Redesigning a nanobody against the Lon protease 2 N-terminal domain

The starting design was a 119-residue nanobody that sat with all three CDRs against the N-terminal domain of Lon protease 2 from Herpetosiphon aurantiacus. All structures and binding effects here were calculated rather than measured.

Target sequence: LPVLPLINTVLFPTMVTPLFVARELSMAAIEAAMSADRQIVAVAQRAIEIEEHDTSQLYQVGVIAHIERVLKLPDGTTSVLVQGQQRVQIVDWLATEPYINAQVQIIEPDHESSLAIEAMMRGVLASYEKVVKLSRTMPDDAYVAALNLEDASALADLIASTLPLDIVRRQQLLELFEVEERLRRLSVVLSQEI

Starting nanobody: EVQLVESGGGLVQAGGSLRLSCAASGFTFSIFMMGWYRQAPGKQRVVVASINNQGSTEYANSVKGRFTISRDNAKNTVYLQMNSLKPEDTAVYYCARDLTTSPPPGGSWGQGTQVTVSS

Folding the sequences together gives this model.
Amino acid sequence: LPVLPLINTVLFPTMVTPLFVARELSMAAIEAAMSADRQIVAVAQRAIEIEEHDTSQLYQVGVIAHIERVLKLPDGTTSVLVQGQQRVQIVDWLATEPYINAQVQIIEPDHESSLAIEAMMRGVLASYEKVVKLSRTMPDDAYVAALNLEDASALADLIASTLPLDIVRRQQLLELFEVEERLRRLSVVLSQEI
Amino acid sequence: EVQLVESGGGLVQAGGSLRLSCAASGFTFSIFMMGWYRQAPGKQRVVVASINNQGSTEYANSVKGRFTISRDNAKNTVYLQMNSLKPEDTAVYYCARDLTTSPPPGGSWGQGTQVTVSS
């Protein structure tokens, strides 16, 4: 699958966001995905400065995403609207030209439900409400969107995707495949943001 | 038309502080990643700090712990608080609309603001 390296950004499952690109490597990856099935793998960079083709500077867990729209902006940059679908593990780097191409393993969503998980969801929601009310950068309706989610994995990923965390902490949340662990980590993170 | 106007530069002694501002117009500021770059005499322009549309920050190793990038979406402004300044920080500082997958192309820069740190 074509790979899109992201600067200061971690894509999560269910997340819908525009991505803004101009680099030839990134445009070639998008074109390859659009010519096939509109599937692209988004993977965060380990630093804001890396060598363009150096895959050792990329994280090994990313998100397979569907390209909804490609729009050319007036300033010549390209907006790519993507929807994150599922976590993936990079298995092998197949090529770095004309775009980064990788073999991936899809990580199936953890839909575990239990009384303990439901209690953790309520606790995380309460903490999230407080963080959203105090934030100047979060969407006003972020709490309402979270409140409407019944799936623990979707809730955890929504919260993780909206918090103003550094890349390392955000990537760590993406790499927690077990929903209980992800919720437990979010409880800690949210208490620190209050 | 995209416009970026940097301000706040000047002459400061080593160990001192400066706060840079960048006023942005001509685009939907709140959805873009913003960055600060610098260019020392005779050197290439390099990234200093980045802040995405959700407020997450990343820094070049040479400034981590000393510089803080921030944004105010209501004012369409990005800031760079520079503390514990060193002579090596002397450069023209540029604000840029940063891209998710690449540093910005040349046409996306402001005029820059000169920062000079004396020993």

Numbering runs sequentially along each chain, not by an antibody scheme. CDR2 lay against target Asn8 and the stretch from Ser161 to Arg170, while CDR3 paired with the backbone of target Ile7 and Phe20. Each round began from the best design so far, the parent sequence.

Round 1 combined Q54S, E58Y and T101W. Binder Gln54 had hydrogen-bonded to target Ser161, Glu58 had rested on target Asn8, Ile48 and Ile167, and Thr101 had contacted target Leu4, Val21 and Arg23. The predicted binding verdict was strongly unfavorable. No reliable pose emerged, so contacts could not explain it.

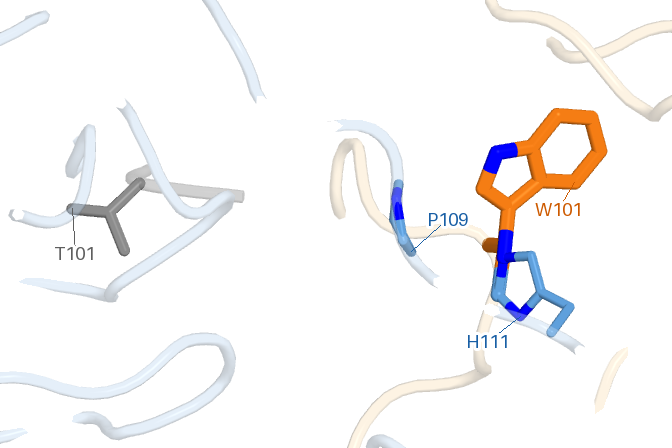
T101W near target Pro109 and His111, with the old binder overlaid on the new pose (old side chain gray, new orange, target blue). These views use one predicted model apiece and draw its polar contacts as dashes; the text follows the consensus of the predictions, so the two can differ.

Round 2 tried M33I, E58T and L99M. Besides the Glu58 contacts, this involved binder Met33 on target Ile7 and Asn8, and binder Leu99 on target Phe20, Ala22 and Thr77. The variant was expected to bind less avidly than the parent sequence. Its placement was again uncertain, leaving the cause open.

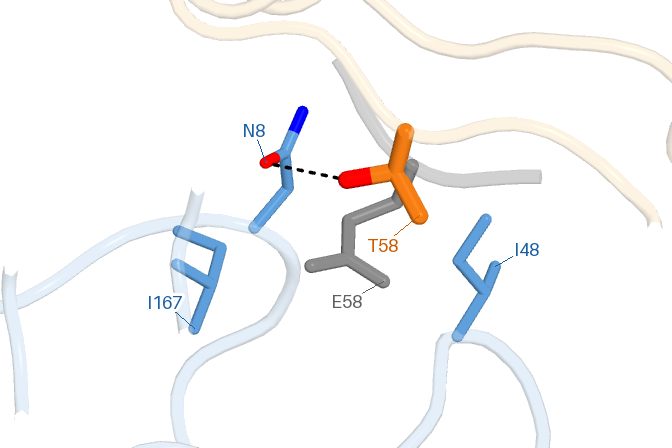
E58T with target Asn8, Ile48 and Ile167.

Round 3 made M33Q, L99P and P104K, replacing the same two hydrophobic residues and a proline without lasting contacts. The modelled grip loosened slightly. Gln33 bonded to the backbone of target Ile7, Pro99 touched target Val21, and Lys104 met target Arg23. Binder Ser50 lost its hydrogen bonds to target Asn8, perhaps offsetting those gains.

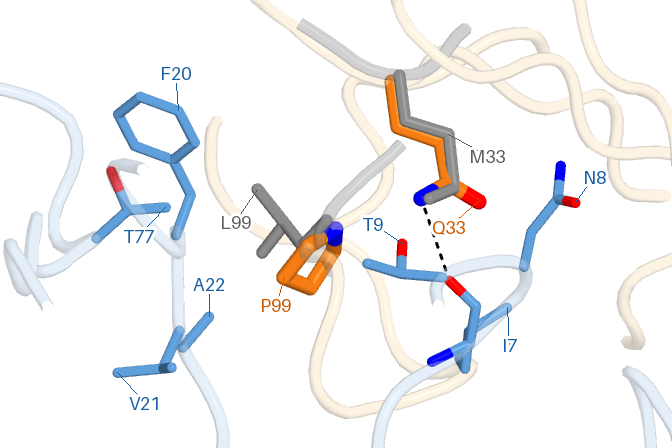
L99P and M33Q with target Ile7, Asn8, Phe20 and Val21.

Round 4 tested T100D. Binder Thr100 had paired backbone to backbone with target Ile7 and Phe20 while resting on Thr9 and Leu19. In silico, affinity declined relative to the parent sequence. Asp100 traded these contacts for others, including a salt bridge with target Arg23. The charge probably drew the loop away from a more valuable backbone pairing.

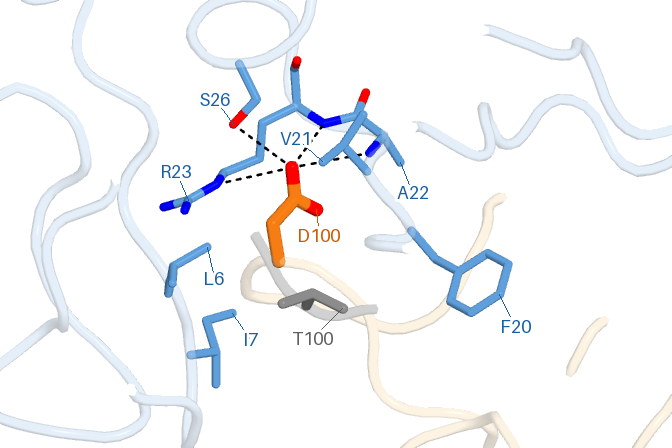
T100D with target Ile7, Phe20, Arg23 and Ser26.

Round 5 brought Q54H, G55W and T100W, altering the partners of target Ser161 and Phe20 and a glycine that grazed target Pro164. The upshot was weaker predicted binding. His54 lay on target Ser161 and Thr162, Trp55 reached target Thr137, and Trp100 kept the backbone pairing. The added bulk may not have repaid lost hydrogen bonds to target Ser161 and Arg170.

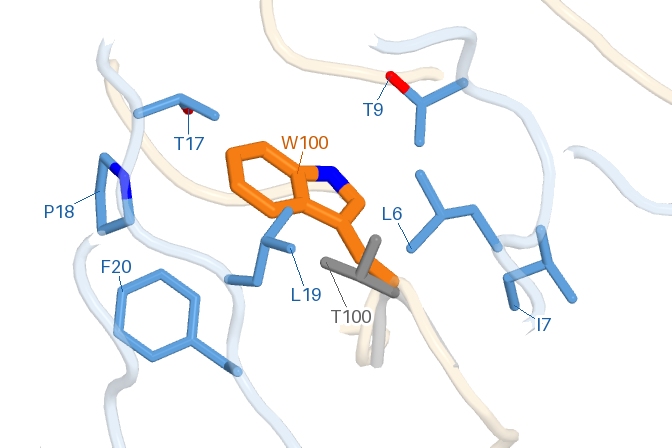
T100W with target Thr9, Thr17, Pro18 and Leu19.

Round 6 introduced Q54N, E58Q and T100H, where the old residues had touched target Ser161, Asn8 and Phe20, respectively. The computed verdict was strongly favorable, and all three were carried forward. Asn54 kept its bond and added packing on target Thr162. Gln58 bonded to the backbone of target Asn8 and Gln45, plausibly because an amide can donate hydrogen bonds that a carboxylate cannot. His100 retained the pairing and also leaned on target Phe20, while binder Thr57 paired with target Ile167. No single change could be credited from this round.

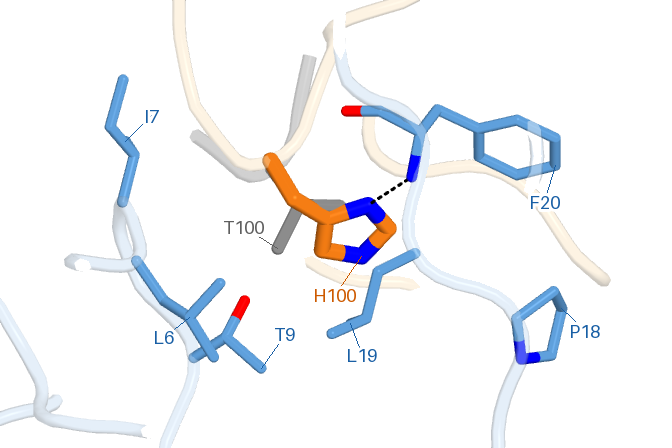
T100H with target Ile7, Thr9, Leu19 and Phe20.

Round 7 combined M33Q, S56G and G106L. Met33 had only brushed the target, Ser56 had bonded to target Asn8, Leu165 and Arg170, and Gly106 had no steady partner. This binder was expected to bind more avidly than the parent sequence and replaced it. Gln33 bonded to the backbone of target Ile7, Gly56 kept only its backbone bond to target Asn8, and Leu106 found no lasting contact. Removing the serine side chain may have let binder Thr57 settle, since its backbone now bonded to target Arg170.

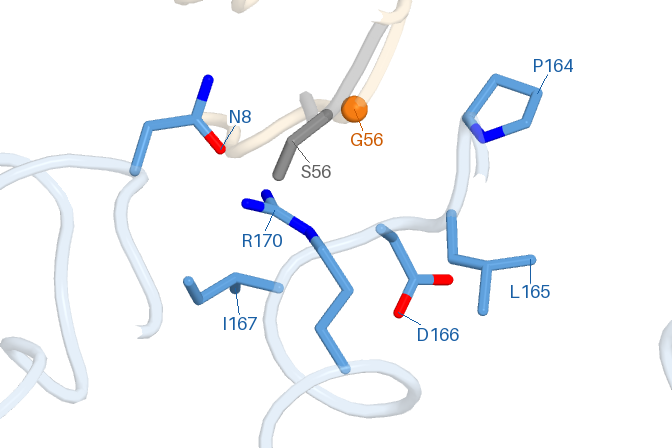
S56G with target Asn8, Leu165 and Arg170.

Round 8 tried S50L, T57S and Y59V. Ser50 had bonded to target Asn8, Thr57 had paired with target Leu165 and Ile167, and Tyr59 had skimmed target Ile48. The predicted grip loosened greatly. Leu50 lay against target Ile7, Asn8 and Ile48 without hydrogen bonds, while Ser57 and Val59 made only glancing contact. Binder Gln58 also let go of target Asn8, suggesting that CDR2's polar network had unravelled.

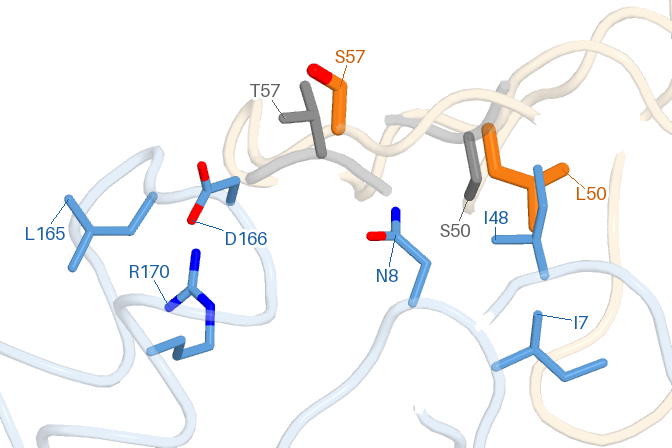
T57S and S50L with target Asn8, Ile48, Leu165 and Arg170.

Round 9 tested P104K alone, at a proline with no stable target contact. In silico, affinity improved over the parent sequence, and the change was kept. Lys104 had no steady partner either, but binder Pro103 now met target Ile7 and Glu49, and binder Leu106 met target Phe20. The benefit was probably indirect, through the shape of CDR3.

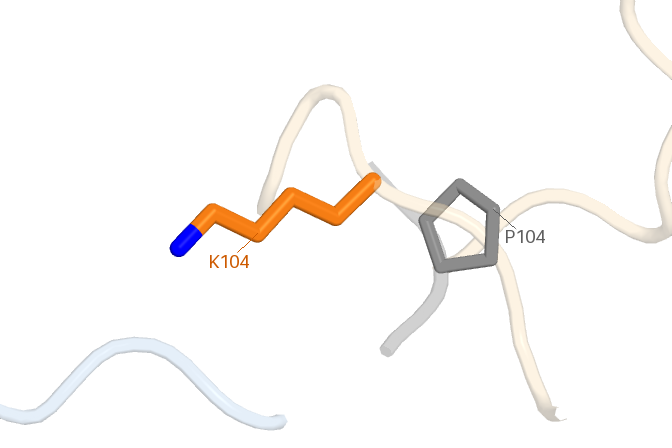
P104K, with no target residue close enough to draw.

Round 10 made N54Q, G56S and Q58E. Asn54 had contacted target Thr137, Ser161 and Thr162, while Gly56 and Gln58 had both bonded to target Asn8. The result was far weaker predicted binding. Ser56 regained its bonds to target Leu165 and Arg170, but Gln54 bonded only to target Ser161 and Glu58 missed target Gln45. Binder Thr57 lost its backbone pairing, likely a costly exchange.

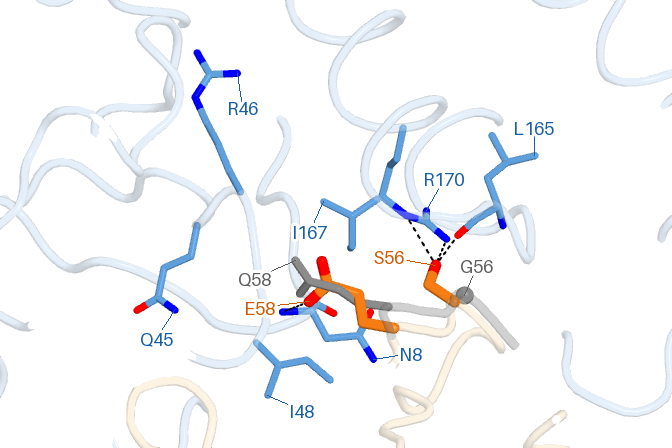
Q58E and G56S with target Asn8, Gln45, Leu165 and Arg170.

Round 11 combined G56S, L99P and H100T. Gly56 had bonded to target Asn8, and both Leu99 and His100 had rested on target Phe20. The modelled verdict was strongly unfavorable. Ser56 bonded as in round 10, Pro99 moved to target Ala22, and Thr100 kept the backbone pairing. Neither CDR3 replacement packed against target Phe20, which may explain part of the drop.

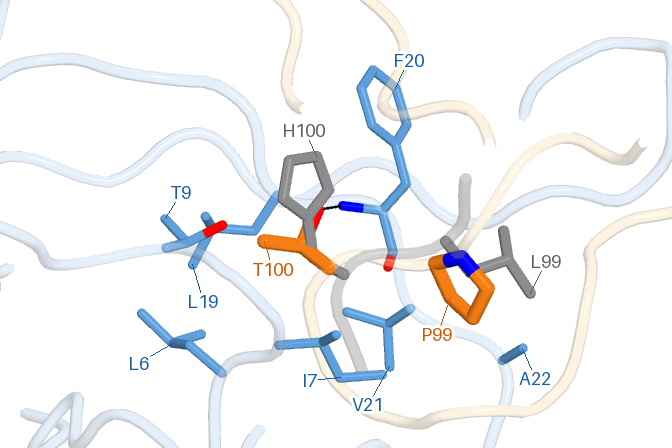
H100T and L99P with target Leu19, Phe20 and Ala22.

Round 12 tried N54L, D98Q and H100S. Asn54 had bonded to target Thr137 and Ser161, and Asp98 had grazed target Phe20, on which His100 rested. The variant was expected to bind less avidly than the parent sequence. Leu54 and Gln98 hardly touched the target, and Ser100 stayed paired but no longer packed against target Thr9 or Phe20. Lost polar bonds and thinner packing may both have contributed.

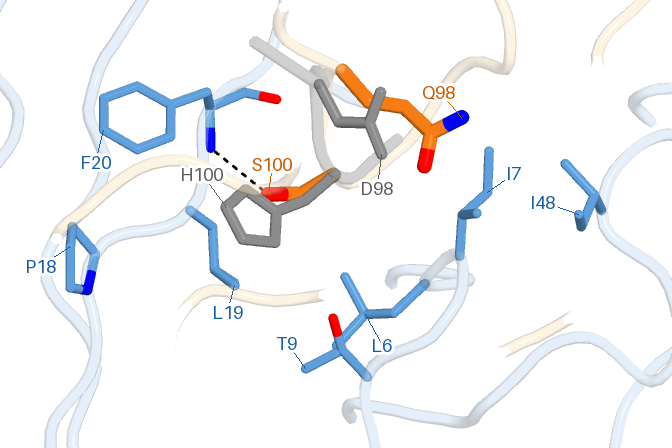
H100S and D98Q with target Ile7, Thr9, Phe20 and Ile48.

Round 13 isolated Q58E. Binder Gln58 had bonded to the backbone of target Asn8 and Gln45. The computed grip loosened sharply. Glu58 lay against target Asn8, Ala47 and Ile48 without those bonds, and binder Thr57 came unpaired. A carboxylate facing backbone carbonyls probably unsettled the neighboring segment too.

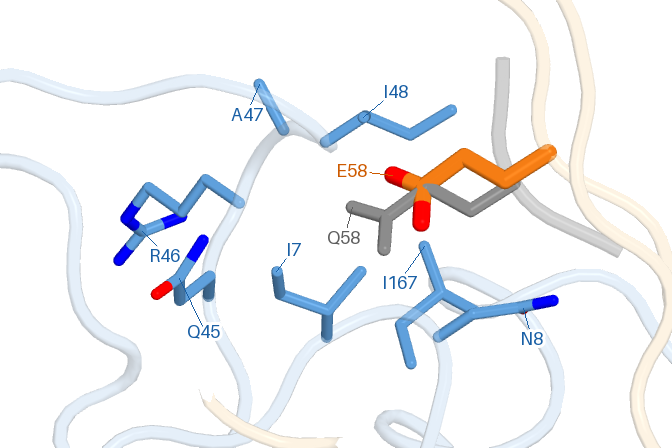
Q58E with target Asn8, Gln45, Ala47 and Ile48.

Round 14 brought G56W, T57V and T101N. Gly56 had bonded to target Asn8, Thr57 to target Leu165, Ile167 and Arg170, and Thr101 to target Ala22 and Arg23. In silico, affinity fell far below that of the parent sequence. Trp56 packed widely, including on target Val10 and Met15, but Val57 bonded only to target Asn8, and Asn101 contacted just target Val21 and Ser26. The large ring may have pushed CDR2 out of register.

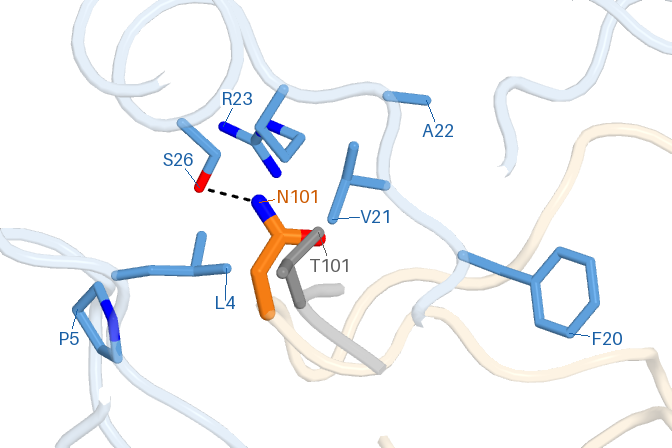
T101N with target Leu4, Val21, Arg23 and Ser26.

Round 15 tested H100I. Binder His100 had paired with target Ile7 and Phe20 and rested on Thr9, Leu19 and Phe20. The prediction came down to weaker binding. Ile100 packed against target Leu6, Thr9 and Leu19 and stayed paired with Ile7, but lost Phe20. Hydrophobic contact alone apparently could not replace histidine's mix of packing and hydrogen bonding.

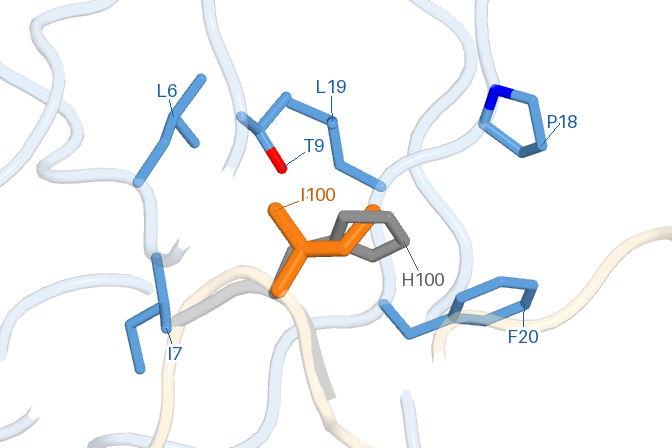
H100I with target Leu6, Thr9, Leu19 and Phe20.

The best design came from round 9 and carried M33Q, Q54N, S56G, E58Q, T100H, P104K and G106L. It was predicted to bind far better than the start, with a confidently modelled interface.

Final sequence: EVQLVESGGGLVQAGGSLRLSCAASGFTFSIFQMGWYRQAPGKQRVVVASINNNGGTQYANSVKGRFTISRDNAKNTVYLQMNSLKPEDTAVYYCARDLHTSPKPLGSWGQGTQVTVSS

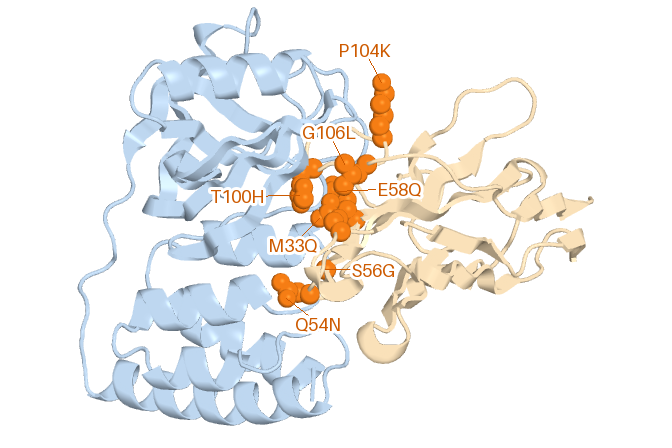
The final complex, with the target pale blue, the binder pale orange and side chains that differ from the start as orange spheres.

Overall, the predictions favored a binder that hydrogen-bonds to this target's exposed backbone. In CDR2, the clearest preference was for a neutral amide at position 58, facing target Asn8 and Gln45. Ser50, Asn54, Gly56 and Thr57 supported that network, and Gln33 reached target Ile7, although these positions were only changed in groups. In CDR3, the predictions favored histidine at 100, paired with target Ile7 and Phe20, and lysine over proline at 104, with Leu99 and Thr101 packing alongside. They disfavored acidic side chains at 58 and 100, isoleucine at 100, and combinations that put proline at 99 or added bulk to CDR2 at the expense of its hydrogen bonds.